# Substitutions in a minibinder against UspA

The target was universal stress protein UspA from Natrialbaceae.

Target sequence: MTDRVLVPYDGSEPATAALEYALDAHPDADITALYVIPIPELDLQRIDGPDLTPPVSEQAREYAAGVLEEATERATAADRTIDTATATGRPERRIVERAGEGYEYIVIGAHGRPLASRVLLGSVAERVVRQAPIPVTVVR

Starting binder sequence: SPEDNDYVAFHRLGKPGSTRMLALEFSKDKKDVYAYVIDLSNPEKKIGYAPANEFPDKKLRKKAIKLIKRVNKR

Folding the sequences together gives this model.
Amino acid sequence: MTDRVLVPYDGSEPATAALEYALDAHPDADITALYVIPIPELDLQRIDGPDLTPPVSEQAREYAAGVLEEATERATAADRTIDTATATGRPERRIVERAGEGYEYIVIGAHGRPLASRVLLGSVAERVVRQAPIPVTVVR
Amino acid sequence: SPEDNDYVAFHRLGKPGSTRMLALEFSKDKKDVYAYVIDLSNPEKKIGYAPANEFPDKKLRKKAIKLIKRVNKR
């Protein structure tokens, strides 16, 4: 059975470090790079119709495609093929939901500051570590 | 560079939302792995920081060794 590893990926330096770690640490895994298109969110309500996903602009979709193309290029440079996926909403919620779909591990980046008196996790990484149903490796 | 990054794997101890974690901290060359318990609500206190194979609590030591094998297949 091939392990499935989820890597939240937004093109930032921490996300890139996480992807590179995942490629190195899991040479035989099926890796998915997931970009979550943020919705600033608020009270989106159906008015009369079927429940709809909040609208995502063409610009946001194009940005997401570019971010995931970059992930694919990095994987190809390491002689690997990866899956890519998008979701829309709050990053930590979408990441945790996706992780429950048959993934064994999450590898997520966090902006690192020296740990003097606090754990150095970004708010998304901390929420994912607290809520995920599977182990989470944080790369900083 | 990726070789310079710190890597910490977390496994939650408790129900979703719990802040207690078994943590594995890997050295930069990945040859040494240190285990500890940490509560993310008070993250400055690492409890029982020791090489994973020498972690004092036997149950957590077995869990840590198993987790190492799962999160680093290199």
């Amino acid at each position: 059975m091939t392990d499935r590893v989820l890597v939240p990926y937004d093109g930032s330096e921490p996300a890139t470090a996480a992807l590179e770690y995942a490629l190195d640490a899991h040479p035989d895994a099926d890796i998915t790079a997931l970009y979550v298109i943020p919705i600033p969110e608020l009270d989106l309500q159906r008015i009369d119709g079927p429940d709809l996903t909040p609208p995502v602009s063409e610009q946001a979709r194009e940005y997401a495609a570019g971010v995931l193309e970059e992930a694919t290029e990095r994987a190809t440079a390491a002689d690997r093929t990866i899956d890519t996926a998008t979701a829309t909403g709050r990053p930590e919620r979408r990441i945790v939901e996706r992780a429950g779909e048959g993934y064994e591990y999450i590898v997520i980046g966090a902006h690192g500051r020296p740990l003097a008196s606090r754990v150095l996790l970004g708010s998304v990484a901390e929420r994912v570590v607290r809520q995920a149903p599977i182990p989470v490796t944080v790369v900083r | 560079s990726p070789e310079d990054n710190d890597y910490v794997a977390f496994h939650r101890l408790g129900k979703p939302g719990s802040t207690r974690m078994l943590a594995l901290e890997f050295s930069k060359d990945k040859k040494d792995v240190y285990a500890y318990v940490i509560d993310l609500s008070n993250p400055e206190k690492k409890i029982g920081y020791a090489p994973a194979n020498e972690f004092p609590d036997k149950k957590l030591r077995k869990k840590a060794i198993k987790l190492i094998k799962r999160v680093n297949k290199r």

All structures and outcomes described here were computed, and none rests on a binding measurement.

## 1. R70K

Binder R70, in the helix, lay against target Y105 and hydrogen-bonded to it through the backbone. R70K was predicted to bind about as well as the start, which remained the working design. Lysine kept both contacts, suggesting that another long, positive side chain could fill this role.

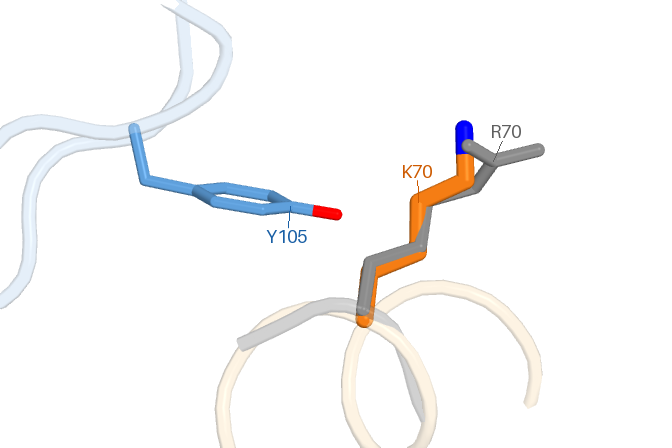
R70K beside target Y105, with the old side chain in gray, the new one in orange and the target in blue. Throughout, dashed lines are the polar contacts of just the one model drawn; a bond that most other predictions lack is treated as absent in the text.

## 2. F10V/L40D

Binder F10, on the first strand, packed against target V129 and V138 and paired its backbone with V136, while binder loop residue L40 touched target L121. The mutant ranked lower. V10 kept the backbone bond and the V129 contact but no longer reached V138, and D40 formed a salt bridge with target R130. The new charge pair probably could not repay the lost hydrophobic packing.

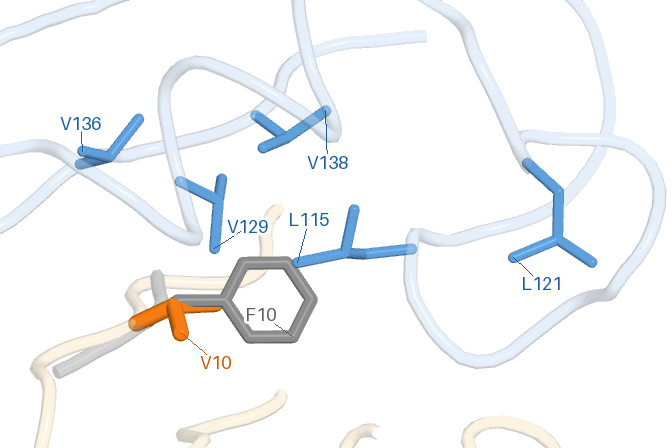
F10V with target V129, V136 and V138.

## 3. V8L/V71Y

Binder V8 made a backbone hydrogen bond with target V138. In the helix, V71 rested on target Y105 and bonded through its backbone to target H26. The predicted effect was negative, and no reliable binding pose emerged. Either larger side chain may have crowded the interface, but their effects could not be separated.

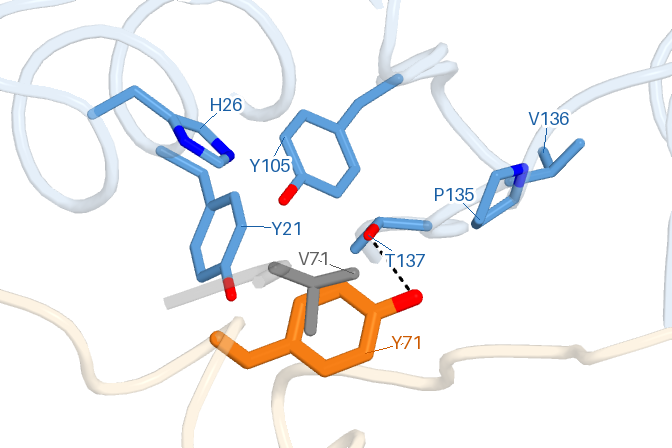
V71Y among target H26, Y105, P135 and T137.

## 4. V71A

This substitution shortened binder V71, the neighbor of target Y105 and H26. The modelled interaction became weaker, and the binder could not be placed with confidence. As the only change, it suggested that valine's branched side chain helped seat the helix on the target.

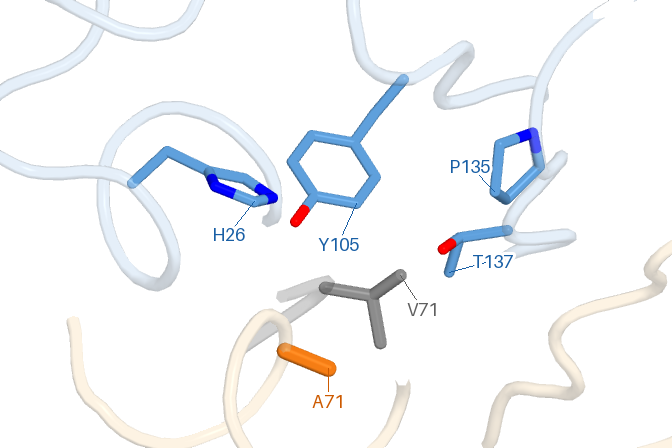
V71A near target H26 and Y105.

## 5. D6E/E44D

Binder loop residue D6 held target R140 by a salt bridge, packing and a backbone hydrogen bond, and E44, in another loop, touched target S117. The ranking hardly moved, and the working design was kept. Both new acids only grazed the target, so the original contacts appeared to contribute little.

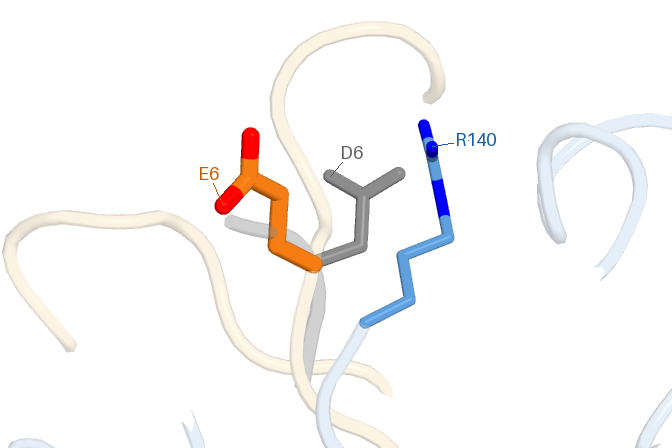
D6E next to target R140.

## 6. R12E/G17D

Binder R12, on the first strand, hydrogen-bonded to the backbone of target R130 and A132, and the backbone of loop residue G17 also bonded to R130. This mutant was predicted to bind far worse and had no dependable pose. Glutamate cannot donate hydrogen bonds to backbone carbonyls as arginine does, and replacing glycine may have strained the loop. Either could explain the loss.

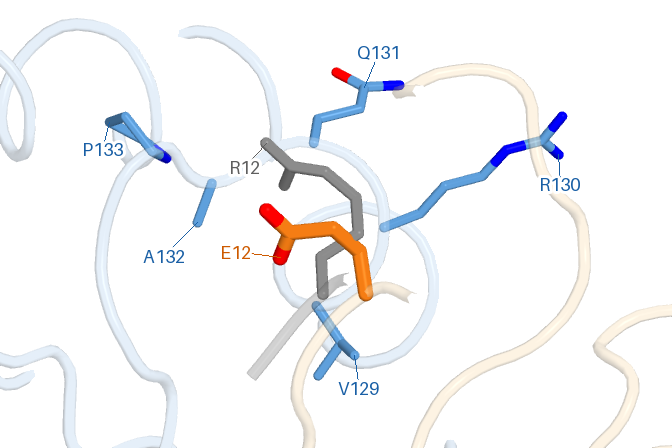
R12E with target R130, Q131 and A132.

## 7. F10S/N72L

Binder F10 covered target V129 and V138, whereas loop residue N72 only brushed target Y21, A25 and H26. The predicted effect was strongly negative, with no convincing arrangement of the complex. A small, polar serine would suit the hydrophobic patch poorly, although N72L may also have contributed.

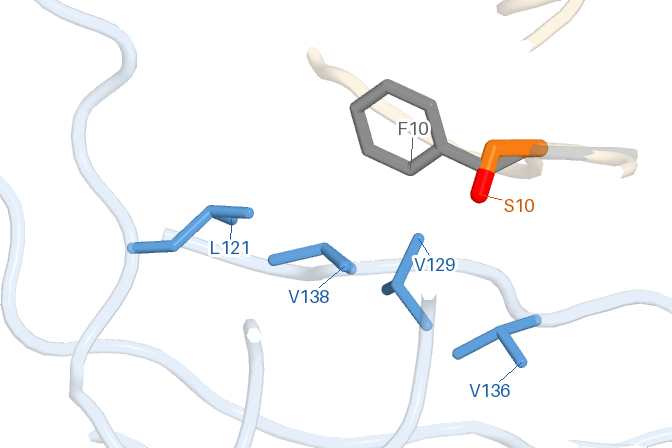
F10S, with the mutant laid onto the earlier design's pose, near target L121, V129, V136 and V138.

## 8. M21Y/R70K

Binder M21, on the second strand, lay against target V129 and R130, and R70 against target Y105. The modelled interaction was essentially unchanged, and neither substitution was retained. The new tyrosine kept the V129 packing and hydrogen-bonded to the backbone of V129 and R130, while K70 behaved as before. Binder G17 and T19 lost contacts with R130, possibly cancelling the gains.

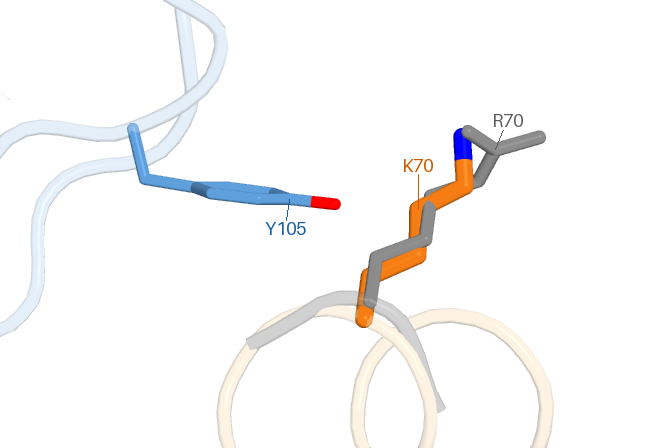
R70K, one of the two substitutions, beside target Y105.

## 9. P43A/R70K

Binder loop residue P43 packed against target R118, and R70 against target Y105. The predicted effect was neutral, leaving the working design in place. Both new residues made only glancing contacts, and binder E44 lost its packing with target S117. These interactions therefore seemed dispensable.

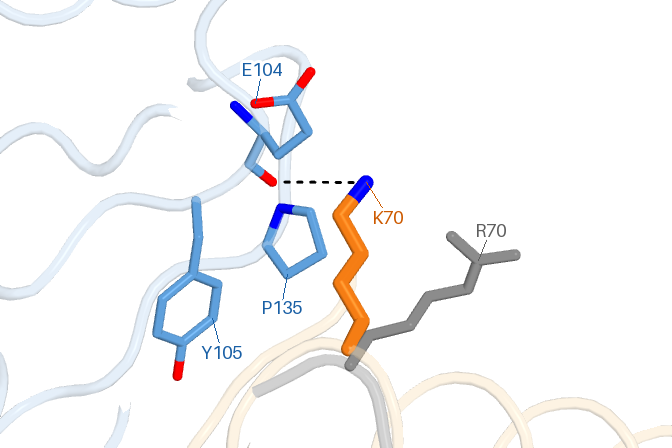
R70K with target E104, Y105 and P135.

## 10. Y7W/R12I

On the binder's first strand, Y7 sat against target Y21 and V139, and R12 bonded to the backbone of target R130 and A132. The mutant was predicted to bind worse. Its pose shifted: W7 met target A110, V138 and R140, binder A9 replaced V8 as the backbone partner of V138, and I12 had no stable contact. Tryptophan's bulk or the loss of the arginine anchor may have let the strand slip.

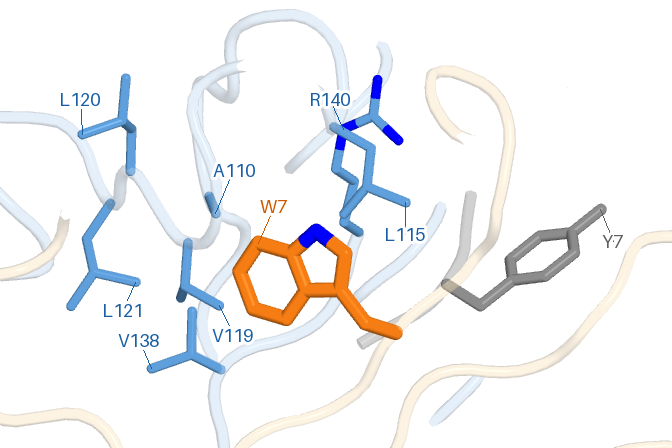
Y7W, with the old binder laid onto the new pose, near target A110, V138 and R140.

## 11. L40R/L67S

Binder L40 touched target L121, and helix residue L67 rested on target P135. The mutant ranked about level with the working design and was not adopted. R40 packed against target L120 and L121 and formed a salt bridge with E126, whereas S67 left P135. The pose and strand pairing also shifted, so the tie may have reflected offsetting changes.

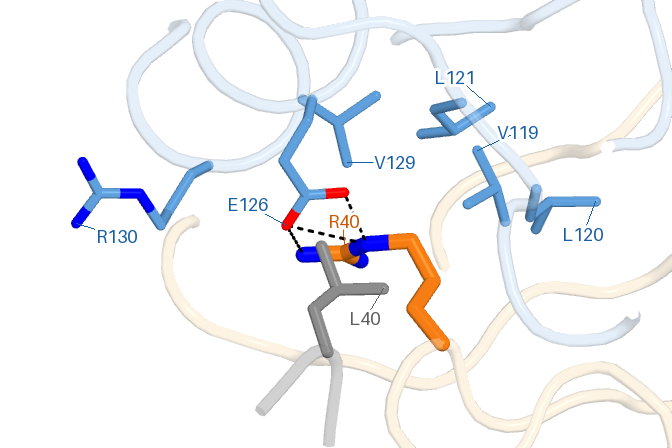
L40R among target L120, L121 and E126.

## 12. Y7I

Binder Y7, which lay against target Y21 and V139, was replaced by isoleucine. The modelled interaction became far stronger, and this mutant became the working design. I7 touched the same two residues, and binder K30 lost its salt bridge with target D24, so the contacts alone did not explain the gain. A compact, β-branched side chain may have fitted better and stabilized the strand that paired with the target.

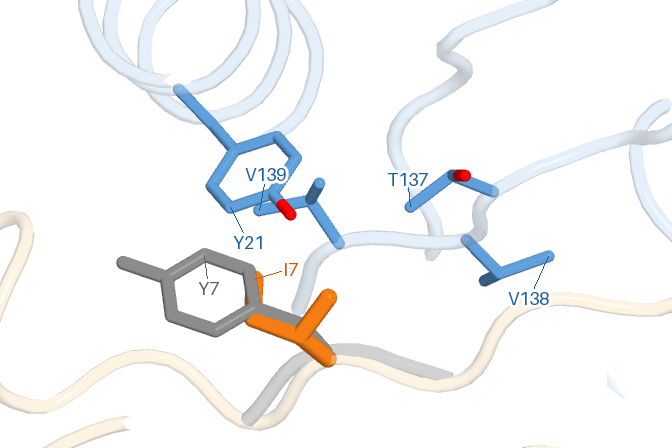
Y7I against target Y21 and V139.

## 13. I7F/E44Q

In the new working design, I7 packed against target Y21 and V139, and E44 only skimmed target S117. The mutant ranked far lower. F7 kept the same partners and Q44 reached target R118, but binder N5 lost contact with target V139 and R140. Restoring an aromatic ring at position 7 was the likelier cause, given the result for Y7I, though it was not isolated.

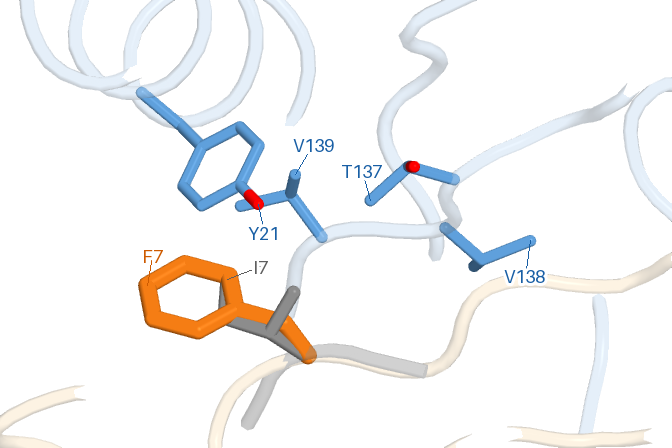
I7F alongside target Y21 and V139.

## 14. I7H/R70N

Binder I7 contacted target Y21 and V139, while R70 packed against and hydrogen-bonded to target Y105. Binding was predicted to be much worse. Yet H7 kept both partners and added target T137, and N70 stayed on Y105, so the contacts gave no clear explanation. A flat, more polar ring was plausibly a poor replacement for isoleucine, but R70N could have played a part.

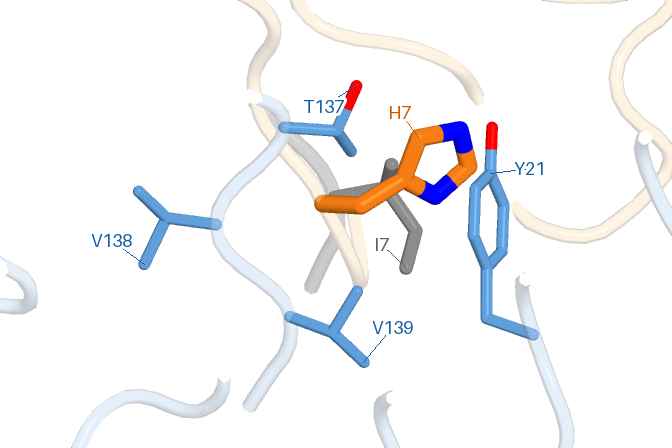
I7H with target Y21, T137 and V139.

## 15. F10A/E44W

Binder F10 lay on target V129 and V138, and E44 was in marginal contact with target S117. The modelled interaction weakened sharply, and no trustworthy pose was obtained. Alanine presumably left the hydrophobic patch uncovered. Every mutant that shrank F10 had ranked lower, although each carried a second substitution.

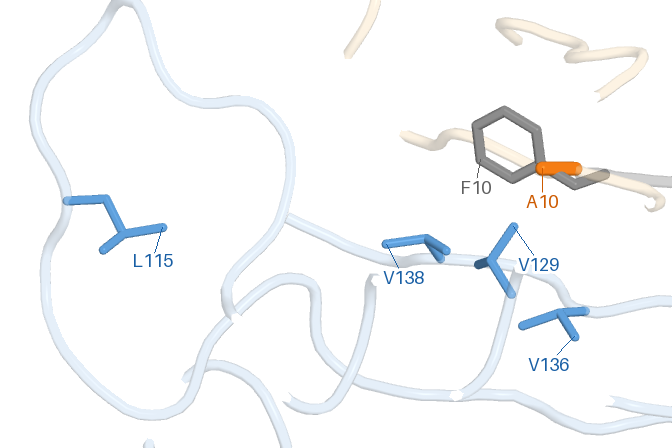
F10A near target L115, V129, V136 and V138.

## 16. A9N/N72W

Binder A9, on the first strand, packed against target T137, and N72 lightly touched target Y21, A25 and H26. Predicted binding stayed about the same, so the working design stood. N9 hydrogen-bonded to T137, while W72 only brushed Y21. Threonine, with both a methyl and a hydroxyl group, apparently accepted either a small nonpolar or a polar neighbor.

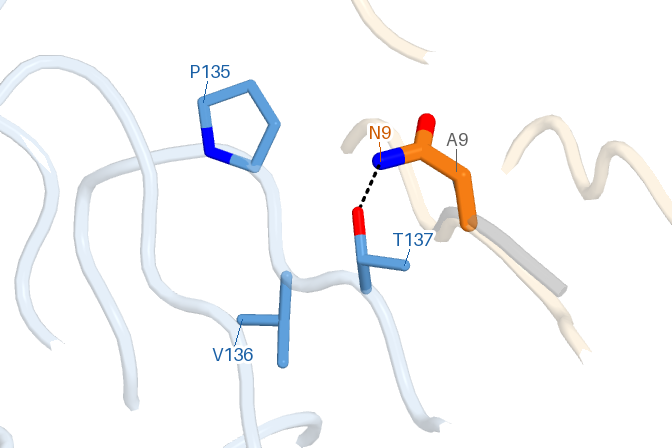
A9N beside target P135, V136 and T137.

## 17. K46R/N53K

Neither K46 nor N53, both in binder loops, had a persistent contact with the target. The predicted effect was negligible, and the substitutions were not carried forward. The new residues also found no steady partners, which probably accounted for the result.

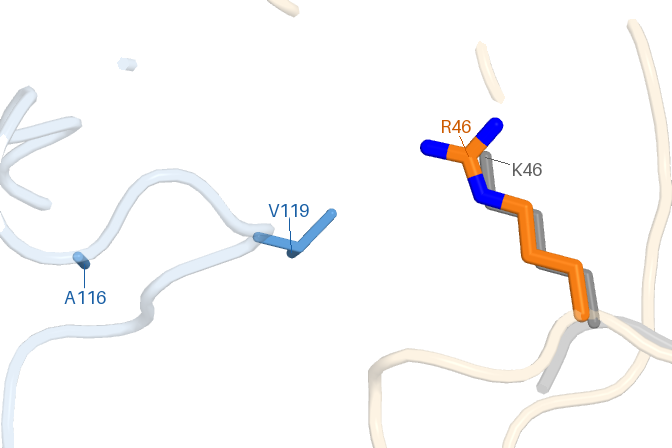
K46R shown with target A116 and V119.

## 18. M21F/S41N

Binder M21 packed against target V129 and R130, whereas loop residue S41 had no stable contact. This mutant was predicted to bind better and became the working design. F21 lay on V129, N41 hydrogen-bonded to R130, and binder L40 gained contacts with both, although binder N5 and G17 lost some of theirs. Fuller cover of V129, the new bonds to R130, or both may have been responsible.

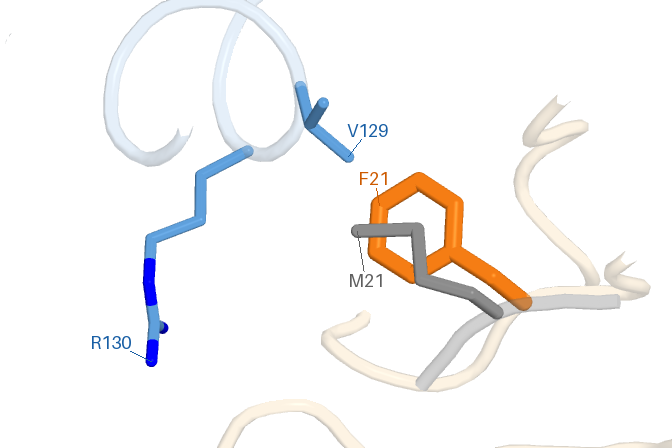
M21F against target V129 and R130.

## 19. K30G/I68A

In the working design, loop residue K30 rested on target Y21 and again formed a salt bridge with target D24, while helix residue I68 had no lasting target contact. The predicted effect was positive, and both substitutions were kept. Neither new residue engaged the target, and binder R74 gained packing against target A25. The contacts explained little; a more flexible loop or altered helix packing might have helped the binder settle.

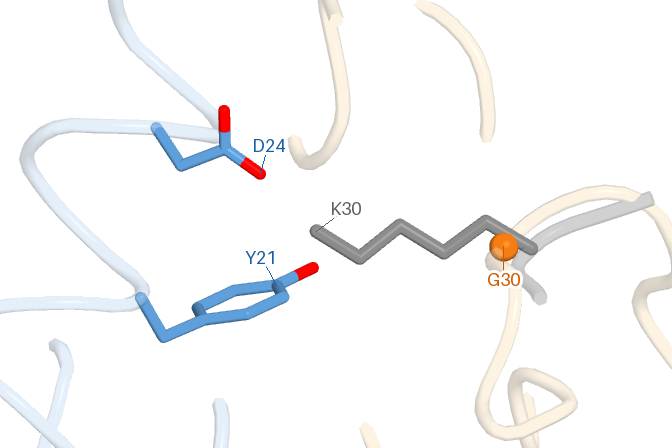
K30G near target Y21 and D24.

## The final design and what the predictions favored

The best design overall was mutant 19, which carried Y7I/M21F/K30G/S41N/I68A. It ranked far higher than the start, and its interface was predicted with confidence.

Final binder sequence: SPEDNDIVAFHRLGKPGSTRFLALEFSKDGKDVYAYVIDLNNPEKKIGYAPANEFPDKKLRKKAIKLAKRVNKR

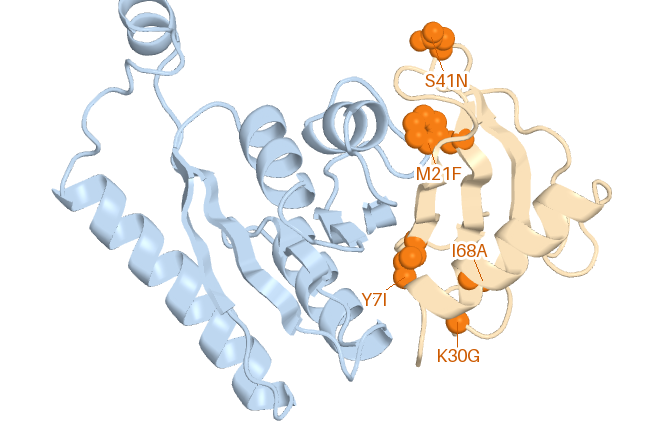
The whole final complex, with the target in pale blue, the binder in pale orange and side chains that differ from the start as orange spheres.

The predictions favored a binder whose first strand and preceding loop paired with the target backbone, joining D6, V8 and F10 to target R140, V138 and V136, respectively. The clearest side-chain preference was for isoleucine over tyrosine at binder position 7, against target Y21. Paired substitutions pointed to a large hydrophobic residue at position 10, over target V129 and V138, and a hydrogen-bond donor such as arginine at position 12, for the backbone of target R130 and A132.

Around this strand, the models preferred valine to alanine at binder position 71, against target Y105. Aromatic F21 and polar N41 were favored as a pair at target V129 and R130, as were the small G30 and A68, which made no steady target contact. Binder positions 6, 9, 43 and 70 tolerated modest changes.

The predictions argued against aromatic rings at binder position 7, smaller residues at 10 or 71, added bulk at 8 and 71 together, and acids at 12 and 17 together. An added salt bridge or hydrogen bond did not reliably improve predicted binding, and the fit of the hydrophobic side chains appeared to matter more.